Nanobody variants against a cyclophilin TM1367-like protein

The starting design is a 117-residue nanobody modelled against a patch of loops, helix and strand on a cyclophilin TM1367-like domain-containing protein. Every structure and binding outcome here comes from computation, and none is measured.

Target sequence, which may cover just one domain: MKIRIKFPIGSIEGELNDSDTAKAIYESLPIKARANTWGKEIYFGIPVFKDEENAEAIVNLGDIGYWPPGHALCLFFGPTPVSKGNEIRPASPVNIVGKFNVDLNLLEKVTDGMDITIEKA

Starting nanobody: EVQLVESGGGLVQPGRSLTLSCAASGFTVSNASSGWYRQAPGKQRELVAAILKSYRDYADSVKGRFTISRDNAKNSIYLQMNSLRPEDTALYYCAAIDYGGELKFYWGQGTQVTVSS

Computed backbone of the complex, before any changes:
């Protein structure tokens, strides 16, 4: 399921997988939210209720996660404040819902409160 | 001020039915995603059912027995619980995310459902 992630400063392409969480997210699109940053992670609240679905405590570069405690979508592009070494560690396990194309030049310019739109591509 | 008020809980025998109601104020349920969570003593809170637009989802343990619905005119969310089992005993919470720009998450106070002989 193809998606587009839009910021005022540019956009990136992603793809949601076939998990139940990913399907629920796709059915909720479009989403307008405000970005939050946490190390090399961008996250924001979404209108999706899901519990853990094969949740991962360590994730990979370019993973899209859903964080059940915060009802949040997460874009991982590097280590977080709780990472050890070069691992990418969320605050707690996340459902992996897809992948996005990592554009570090764009992603590292994203600031707290920046507008973000997620839409079907 | 946003409020979610649950009602309809009680003590019922196994195999019986209950309808839980959740009256919303301070936002419009047609512009929100809504859900029912439950928490049994000594267990973690779990999602039971969710509704967003025409999309509905259920925990595997309640599929075919529980139905979530929305009444926009009454600004209310319901959970129809059929074929109740002792394992359904829990405190049931209504929850909502108002996606009209703020995406704030709201909880009710809960209503107790007890299923026993």
């Amino acid at each position: 399921m193809k998606i587009r992630i839009k910021f005022p400063i540019g956009s990136i392409e992603g793809e949601l997988n076939d998990s139940d969480t990913a399907k629920a997210i796709y059915e909720s699109l479009p989403i307008k939210a405000r970005a939050n940053t946490w190390g090399k992670e961008i996250y924001f609240g979404i209108p999706v209720f899901k519990d853990e679905e094969n949740a991962e405590a360590i994730v990979n570069l370019g993973d899209i996660g859903y964080w059940p405690p915060g009802h949040a979508l997460c874009l991982f592009f590097g280590p977080t404040p709780v990472s050890k070494g070069n691992e990418i560690r969320p605050a707690s396990p996340v459902n992996i819902v897809g992948k996005f194309n990592v554009d570090l030049n764009l992603l590292e310019k994203v600031t707290d409160g920046m507008d973000i739109t997620i839409e079907k591509a | 001020e946003v409020q979610l008020v649950e009602s309809g809980g009680g003590l019922v025998q196994p195999g019986r039915s209950l309808t839980l109601s959740c009256a919303a104020s301070g936002f419009t349920v047609s512009n929100a995603s809504s859900g029912w969570y439950r928490q049994a003593p000594g267990k973690q809170r779990e999602l039971v059912a969710a509704i967003l637009k025409s999309y509905r989802d259920y925990a595997d343990s309640v599929k075919g027995r529980f139905t979530i619905s929305r009444d926009n005119a009454k600004n209310s969310i319901y959970l129809q619980m059929n074929s109740l089992r002792p394992e359904d005993t829990a405190l049931y919470y209504c929850a909502a995310i108002d996606y009209g720009g703020e995406l704030k998450f709201y909880w009710g106070q809960g209503t107790q459902v007890t299923v026993s002989s």

The nanobody gathers around the target loop that carries P47 and F49. Target F49 is surrounded by binder S33 from CDR1, Y37 and L47 from the framework, and A95, I97 and F105 from CDR3, while target P47 meets binder S33, I97, Y99 and L103. To one side, CDR2 rests L52 and Y55 on the target helix bearing A24, E27 and S28. Binder D57 forms a salt bridge with target K50, and hydrogen bonds join binder S33 to the target P47 backbone, binder Y37 to target H71, and the binder L47 backbone to target D51.

A96I+F105A is predicted to be strongly unfavorable for binding compared with the start. Both positions lie in CDR3, where A96 only grazes target F49 and F105 lies against target F49 and H71. The variant has no reliable pose, so its contacts are unknown. Alanine may leave too little side chain to cover that patch, but the added bulk at 96 could also be responsible.

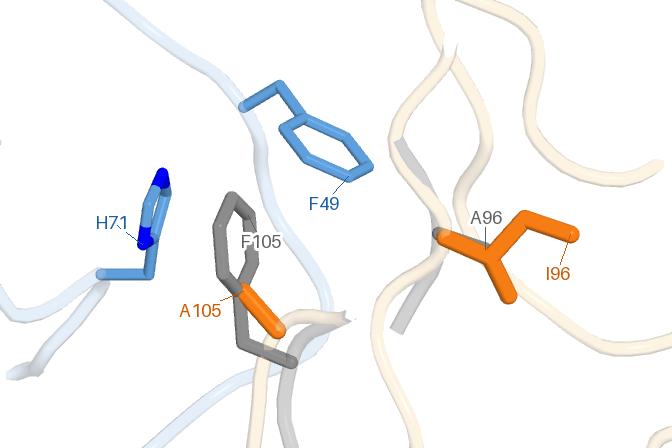
A96I+F105A overlaid on the earlier pose near target F49 and H71, with old side chains in gray, new ones in orange and target residues in blue. Throughout, dashed lines are the polar contacts of just the one model drawn; the text follows the consensus of the predictions, so the two can differ.

With the running best, still the start, as the baseline, S33F+I97M lowers predicted affinity. Binder S33 and I97 both touch target P47 and F49, and I97 also reaches target H71. The new contacts are uncertain, but phenylalanine cannot make the serine hydroxyl's hydrogen bond, and methionine replaces a branched side chain with a more flexible one. Either could loosen the fit.

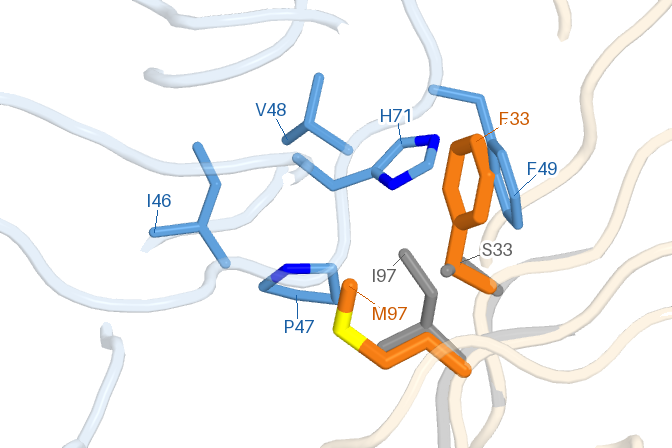
S33F+I97M placed on the earlier pose beside target I46, P47, V48, F49 and H71.

The Y99K substitution sharply reduces predicted affinity. In CDR3, Y99 lies against target P47, an example of the common pairing of an aromatic ring with proline. The lysine variant cannot be placed with confidence, and a flexible, charged chain is plausibly a poor stand-in for that ring.

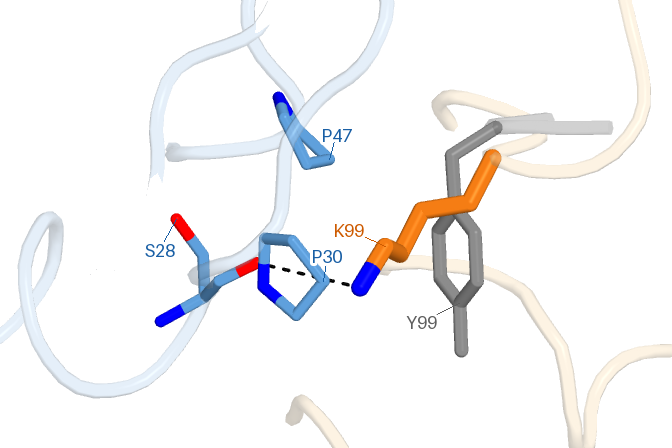
Y99K with target S28, P30 and P47.

Y99P is computed to be highly unfavorable for binding. It removes the same ring from target P47 and yields no dependable pose. Proline also restricts the backbone, so a change in the shape of CDR3 may add to the loss of packing.

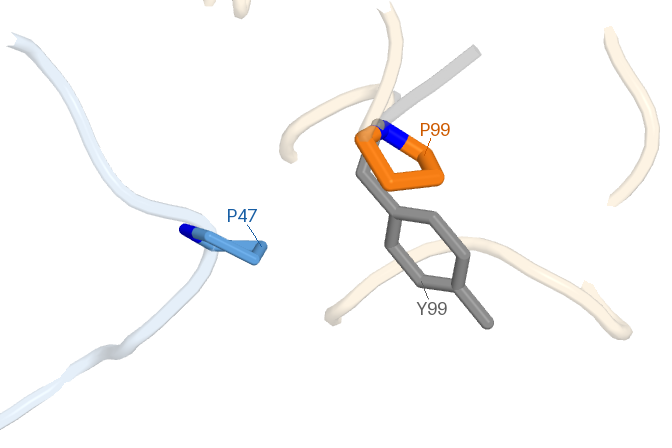
Y99P beside target P47.

Relative to the running best, A96W+Y99F greatly lowers modelled affinity. Phenylalanine keeps a ring for target P47 but lacks the hydroxyl, while tryptophan puts a very large group where alanine just brushes target F49. Crowding at binder position 96 is plausible, though without a trustworthy pose or separate variants the two effects cannot be told apart.

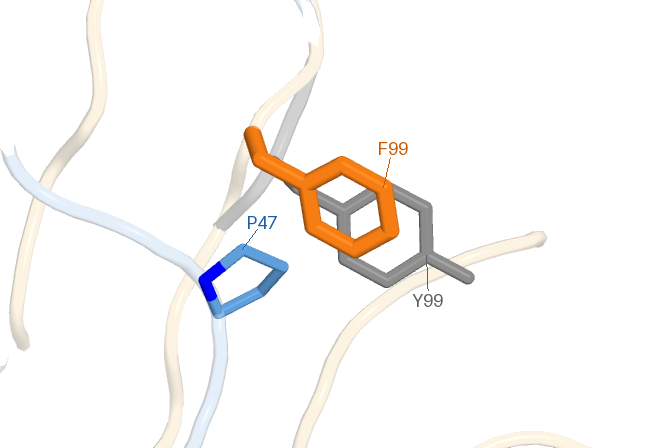
The Y99F mutation next to target P47.

The F105L substitution is predicted to reduce affinity steeply. Binder F105 contacts target F49 and H71, and leucine keeps its hydrophobic character in a smaller, non-aromatic form. In this sequence the complex does not settle into a clear arrangement, so the contacts cannot explain the size of the loss.

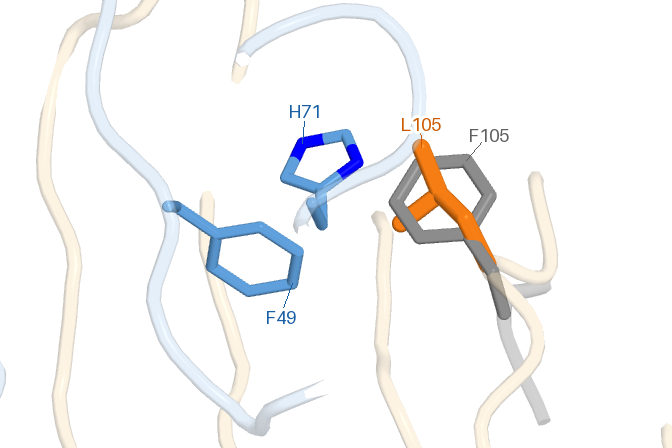
F105L with target F49 and H71.

L52Y+D57W is expected to be very unfavorable for binding. In CDR2, L52 rests on target S28 and D57 pairs with target K50. Tryptophan cannot keep that salt bridge, and tyrosine may be too large for the space beside the helix. No convincing pose emerges to show which matters more.

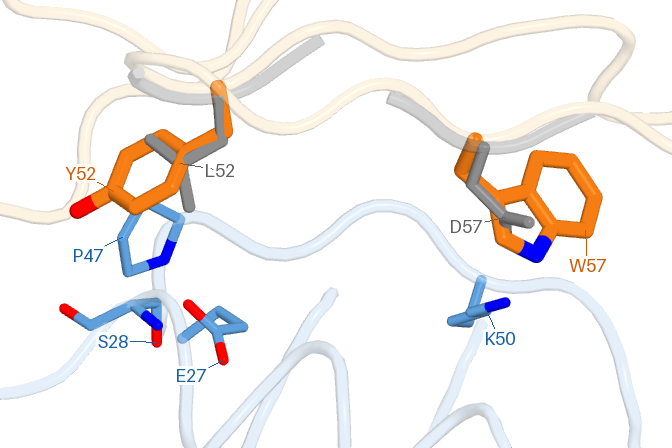
L52Y+D57W superimposed on the earlier pose, with target E27, S28, P47 and K50.

Against the running best, Y99H lowers predicted affinity, though less severely than lysine or proline at this position. Its placement is uncertain, but histidine may preserve some of the flat surface that tyrosine offers target P47. A smaller, more polar ring appears to be only a partial substitute.

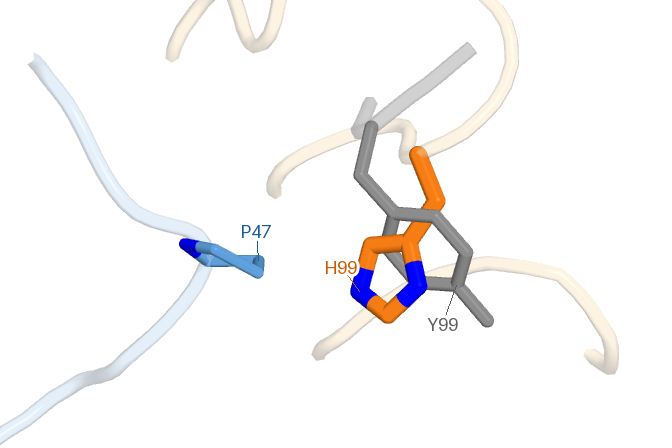
Y99H alongside target P47.

The L52W+Y99N pair greatly reduces computed affinity and leaves the binding geometry unresolved. It puts a bulky ring where binder L52 meets target S28, and a short amide where binder Y99 meets target P47. The other substitutions at 99 make the lost ring a reasonable suspect, although tryptophan may also crowd the helix.

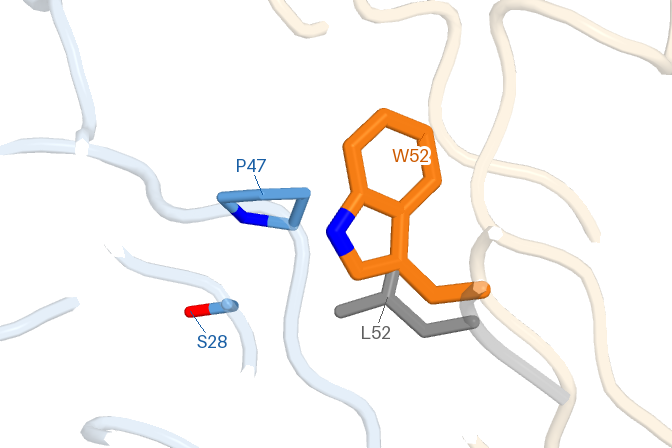
The L52W mutation near target S28 and P47.

A95D+I97R is strongly unfavorable for predicted binding. Both CDR3 residues press against target F49, and I97 also touches target P47 and H71. The variant gives no reliable structure of the complex. Burying charged groups against a largely nonpolar surface means stripping away their water, which is a likely cost here.

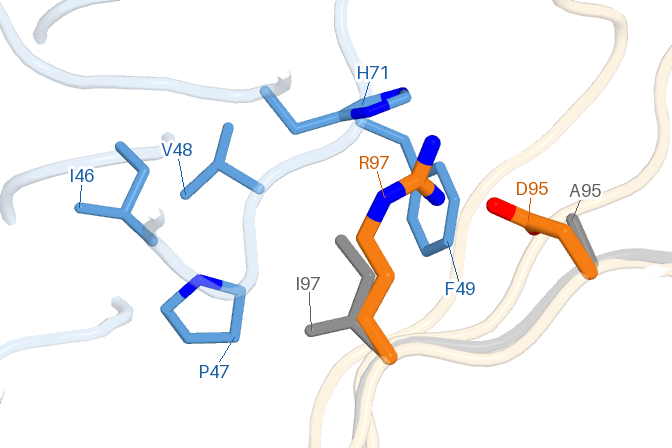
A95D+I97R set on the earlier pose among target I46, P47, V48, F49 and H71.

With the start still the baseline, S34R lowers modelled affinity by a wide margin. Binder S34, in CDR1, has only marginal contact with target F49, so there is little direct interaction to lose. Arginine's position is undetermined, and its length or charge may disturb neighboring binder residues that hold the target loop.

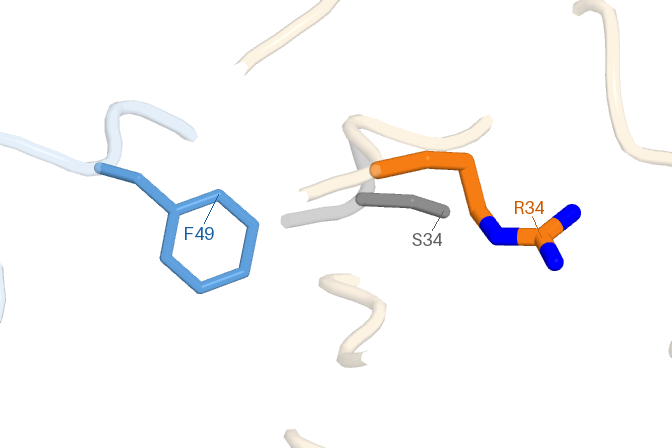
S34R near target F49.

The S34H+L52V pair enhances predicted affinity and becomes the running best. Binder H34 grazes target F49 much as serine does, and V52 keeps leucine's contact with target S28. The differences appear elsewhere: binder Y55 gains packing against target K23, while binder D57 comes close to the like charge of target D20. Binder Y37 loses its hydrogen bond to target H71, and binder L103 loses contact with target I46. This mixture suggests a small shift in seating, but it does not clearly explain the gain, and neither mutation can be credited alone. Both are carried forward.

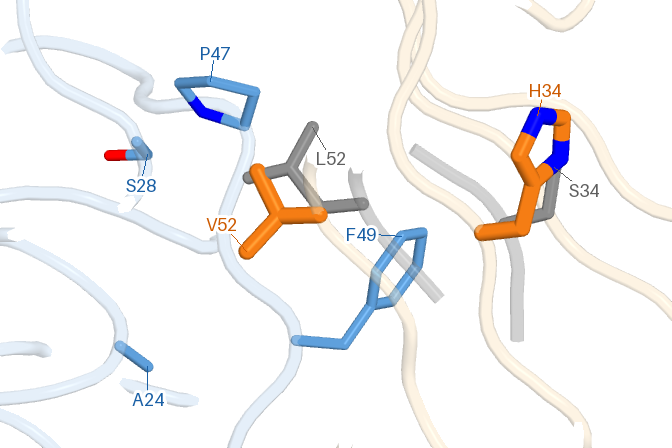
S34H+L52V with target A24, S28, P47 and F49.

A50P, added to this new running best, is predicted to be unfavorable for binding. In CDR2, A50 hardly reaches target F49, whereas proline sits against it, and binder Y55 gains both a hydrogen bond and packing with target K50. The added contacts do not account for the decline. Proline may impose a backbone cost that outweighs them, and alanine stays.

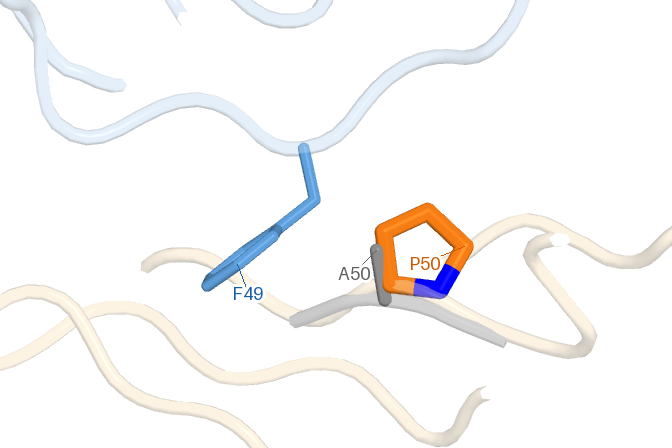
A50P beside target F49.

Compared with the running best, V52Y sharply lowers computed affinity. Valine fits against target S28, while the tyrosine variant has no well-defined pose. This design isolates a large aromatic residue at binder position 52, and it supports the inference that room beside the target helix is limited.

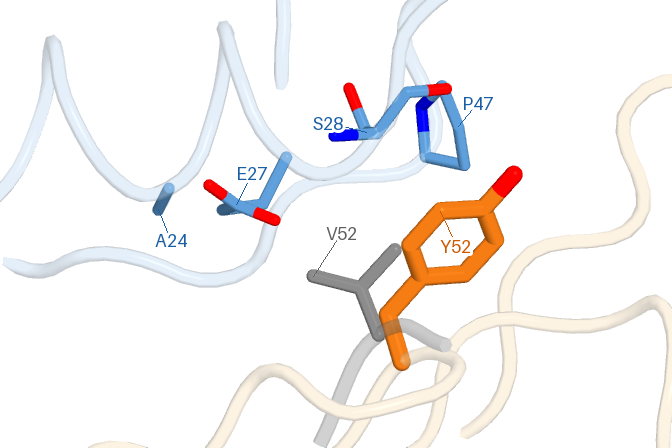
V52Y overlaid on the earlier pose with target A24, E27, S28 and P47.

The S33I substitution greatly reduces expected affinity. Binder S33 tucks against target P47 and F49 and hydrogen bonds to the P47 backbone. Isoleucine is larger and has no hydroxyl. Its contacts cannot be assigned, but the result suggests that small size, hydrogen bonding or both matter more here than extra hydrophobic surface.

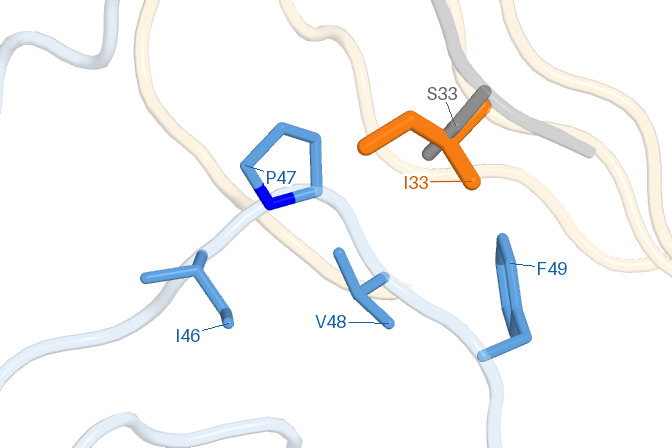
S33I placed on the earlier pose next to target I46, P47, V48 and F49.

S33V+A96L is modelled as highly unfavorable for binding, with no dependable pose. Valine also gives up the serine's hydrogen bond to the target P47 backbone, and leucine enlarges a residue at the fringe of target F49. Each design that enlarges binder A96 fares poorly, but each carries a second mutation, so the case against bulk at 96 remains indirect.

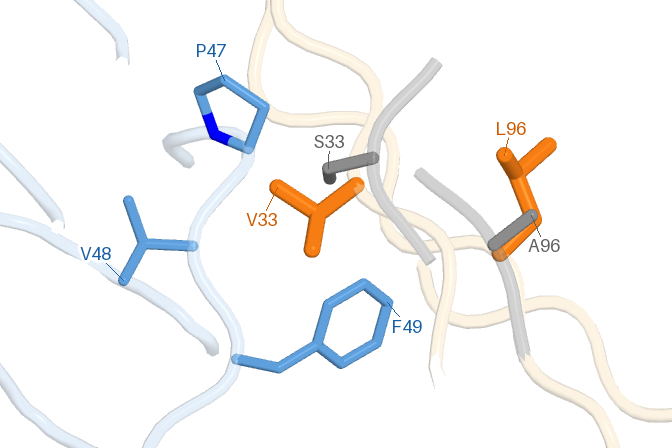
S33V+A96L superimposed on the earlier pose near target P47, V48 and F49.

With the S34H+L52V running best as the baseline, F105L raises predicted affinity substantially and is carried forward. Leucine keeps the contact with target F49 and gives up phenylalanine's contact with target H71. Binder Y37 regains its hydrogen bond to that histidine, and binder Y99 gains one to the backbone of target S28. The smaller side chain may let the surfaces settle into a better fit. The same mutation is a large predicted loss in the starting design, so its benefit appears to depend on binder H34, V52 or both.

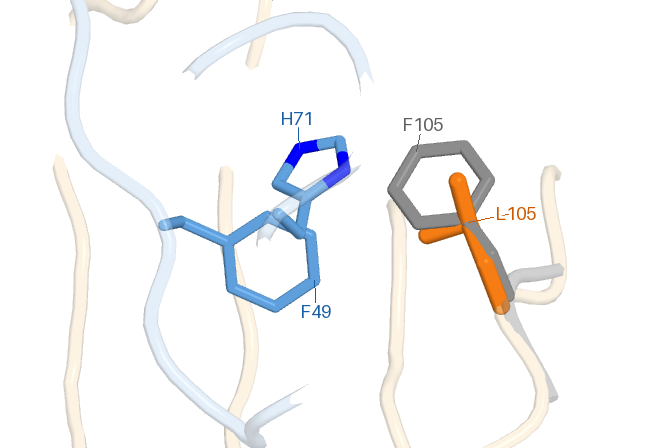
F105L beside target F49 and H71.

The V52Y+I97Y pair steeply reduces predicted affinity relative to the updated running best. Binder V52 meets target S28, and I97 nestles among target I46, P47, F49 and H71. The variant cannot be positioned reliably. Tyrosine could overfill either site, but V52Y is already a large loss alone, so the separate effect of I97Y is unknown.

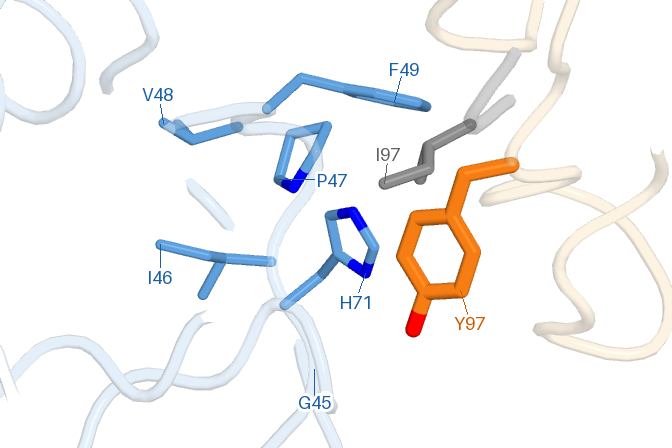
The I97Y mutation with target G45, I46, P47, V48, F49 and H71.

The best design of the series is S34H+L52V+F105L, which ranks far above the start in predicted binding and has a confidently modelled interface.

Its sequence is: EVQLVESGGGLVQPGRSLTLSCAASGFTVSNASHGWYRQAPGKQRELVAAIVKSYRDYADSVKGRFTISRDNAKNSIYLQMNSLRPEDTALYYCAAIDYGGELKLYWGQGTQVTVSS

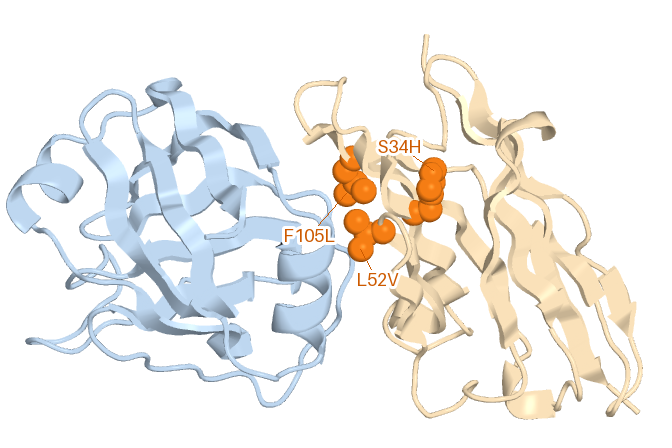
The whole final complex, with the target in pale blue, the binder in pale orange and the side chains that differ from the start as orange spheres.

The predictions favor a binder that encloses target P47 and F49 with closely fitting, uncharged side chains. On the binder, that means a small hydrogen-bonding serine at 33, alanine at 95, aliphatic residues at 97 and 103, and tyrosine at 99, which both covers target P47 and bonds to the target S28 backbone. The framework contributes too: binder Y37 and L47 flank target F49 and hydrogen bond to target H71 and D51, respectively. Binder position 105 does best with a hydrophobic residue matched to its background, phenylalanine in the starting sequence and leucine once H34 and V52 are present.

Around that core, the favored design sets a compact V52 against target S28 and lays Y55 across target K23, A24 and E27. Binder K53 hydrogen bonds to the target L29 backbone, and binder D57 keeps its salt bridge with target K50 despite the nearby target D20.

The predictions argue against tyrosine at binder position 52, isoleucine at 33, arginine at 34, proline at 50, and lysine, proline or histidine at 99. Charges at 95 and 97, bulk at 96 and loss of the acid at 57 also look risky, though that evidence comes only from paired mutations. Overall they favor fit over added bulk or added contacts, and a conservative mutation that fares badly in one background can merit another look after the interface changes.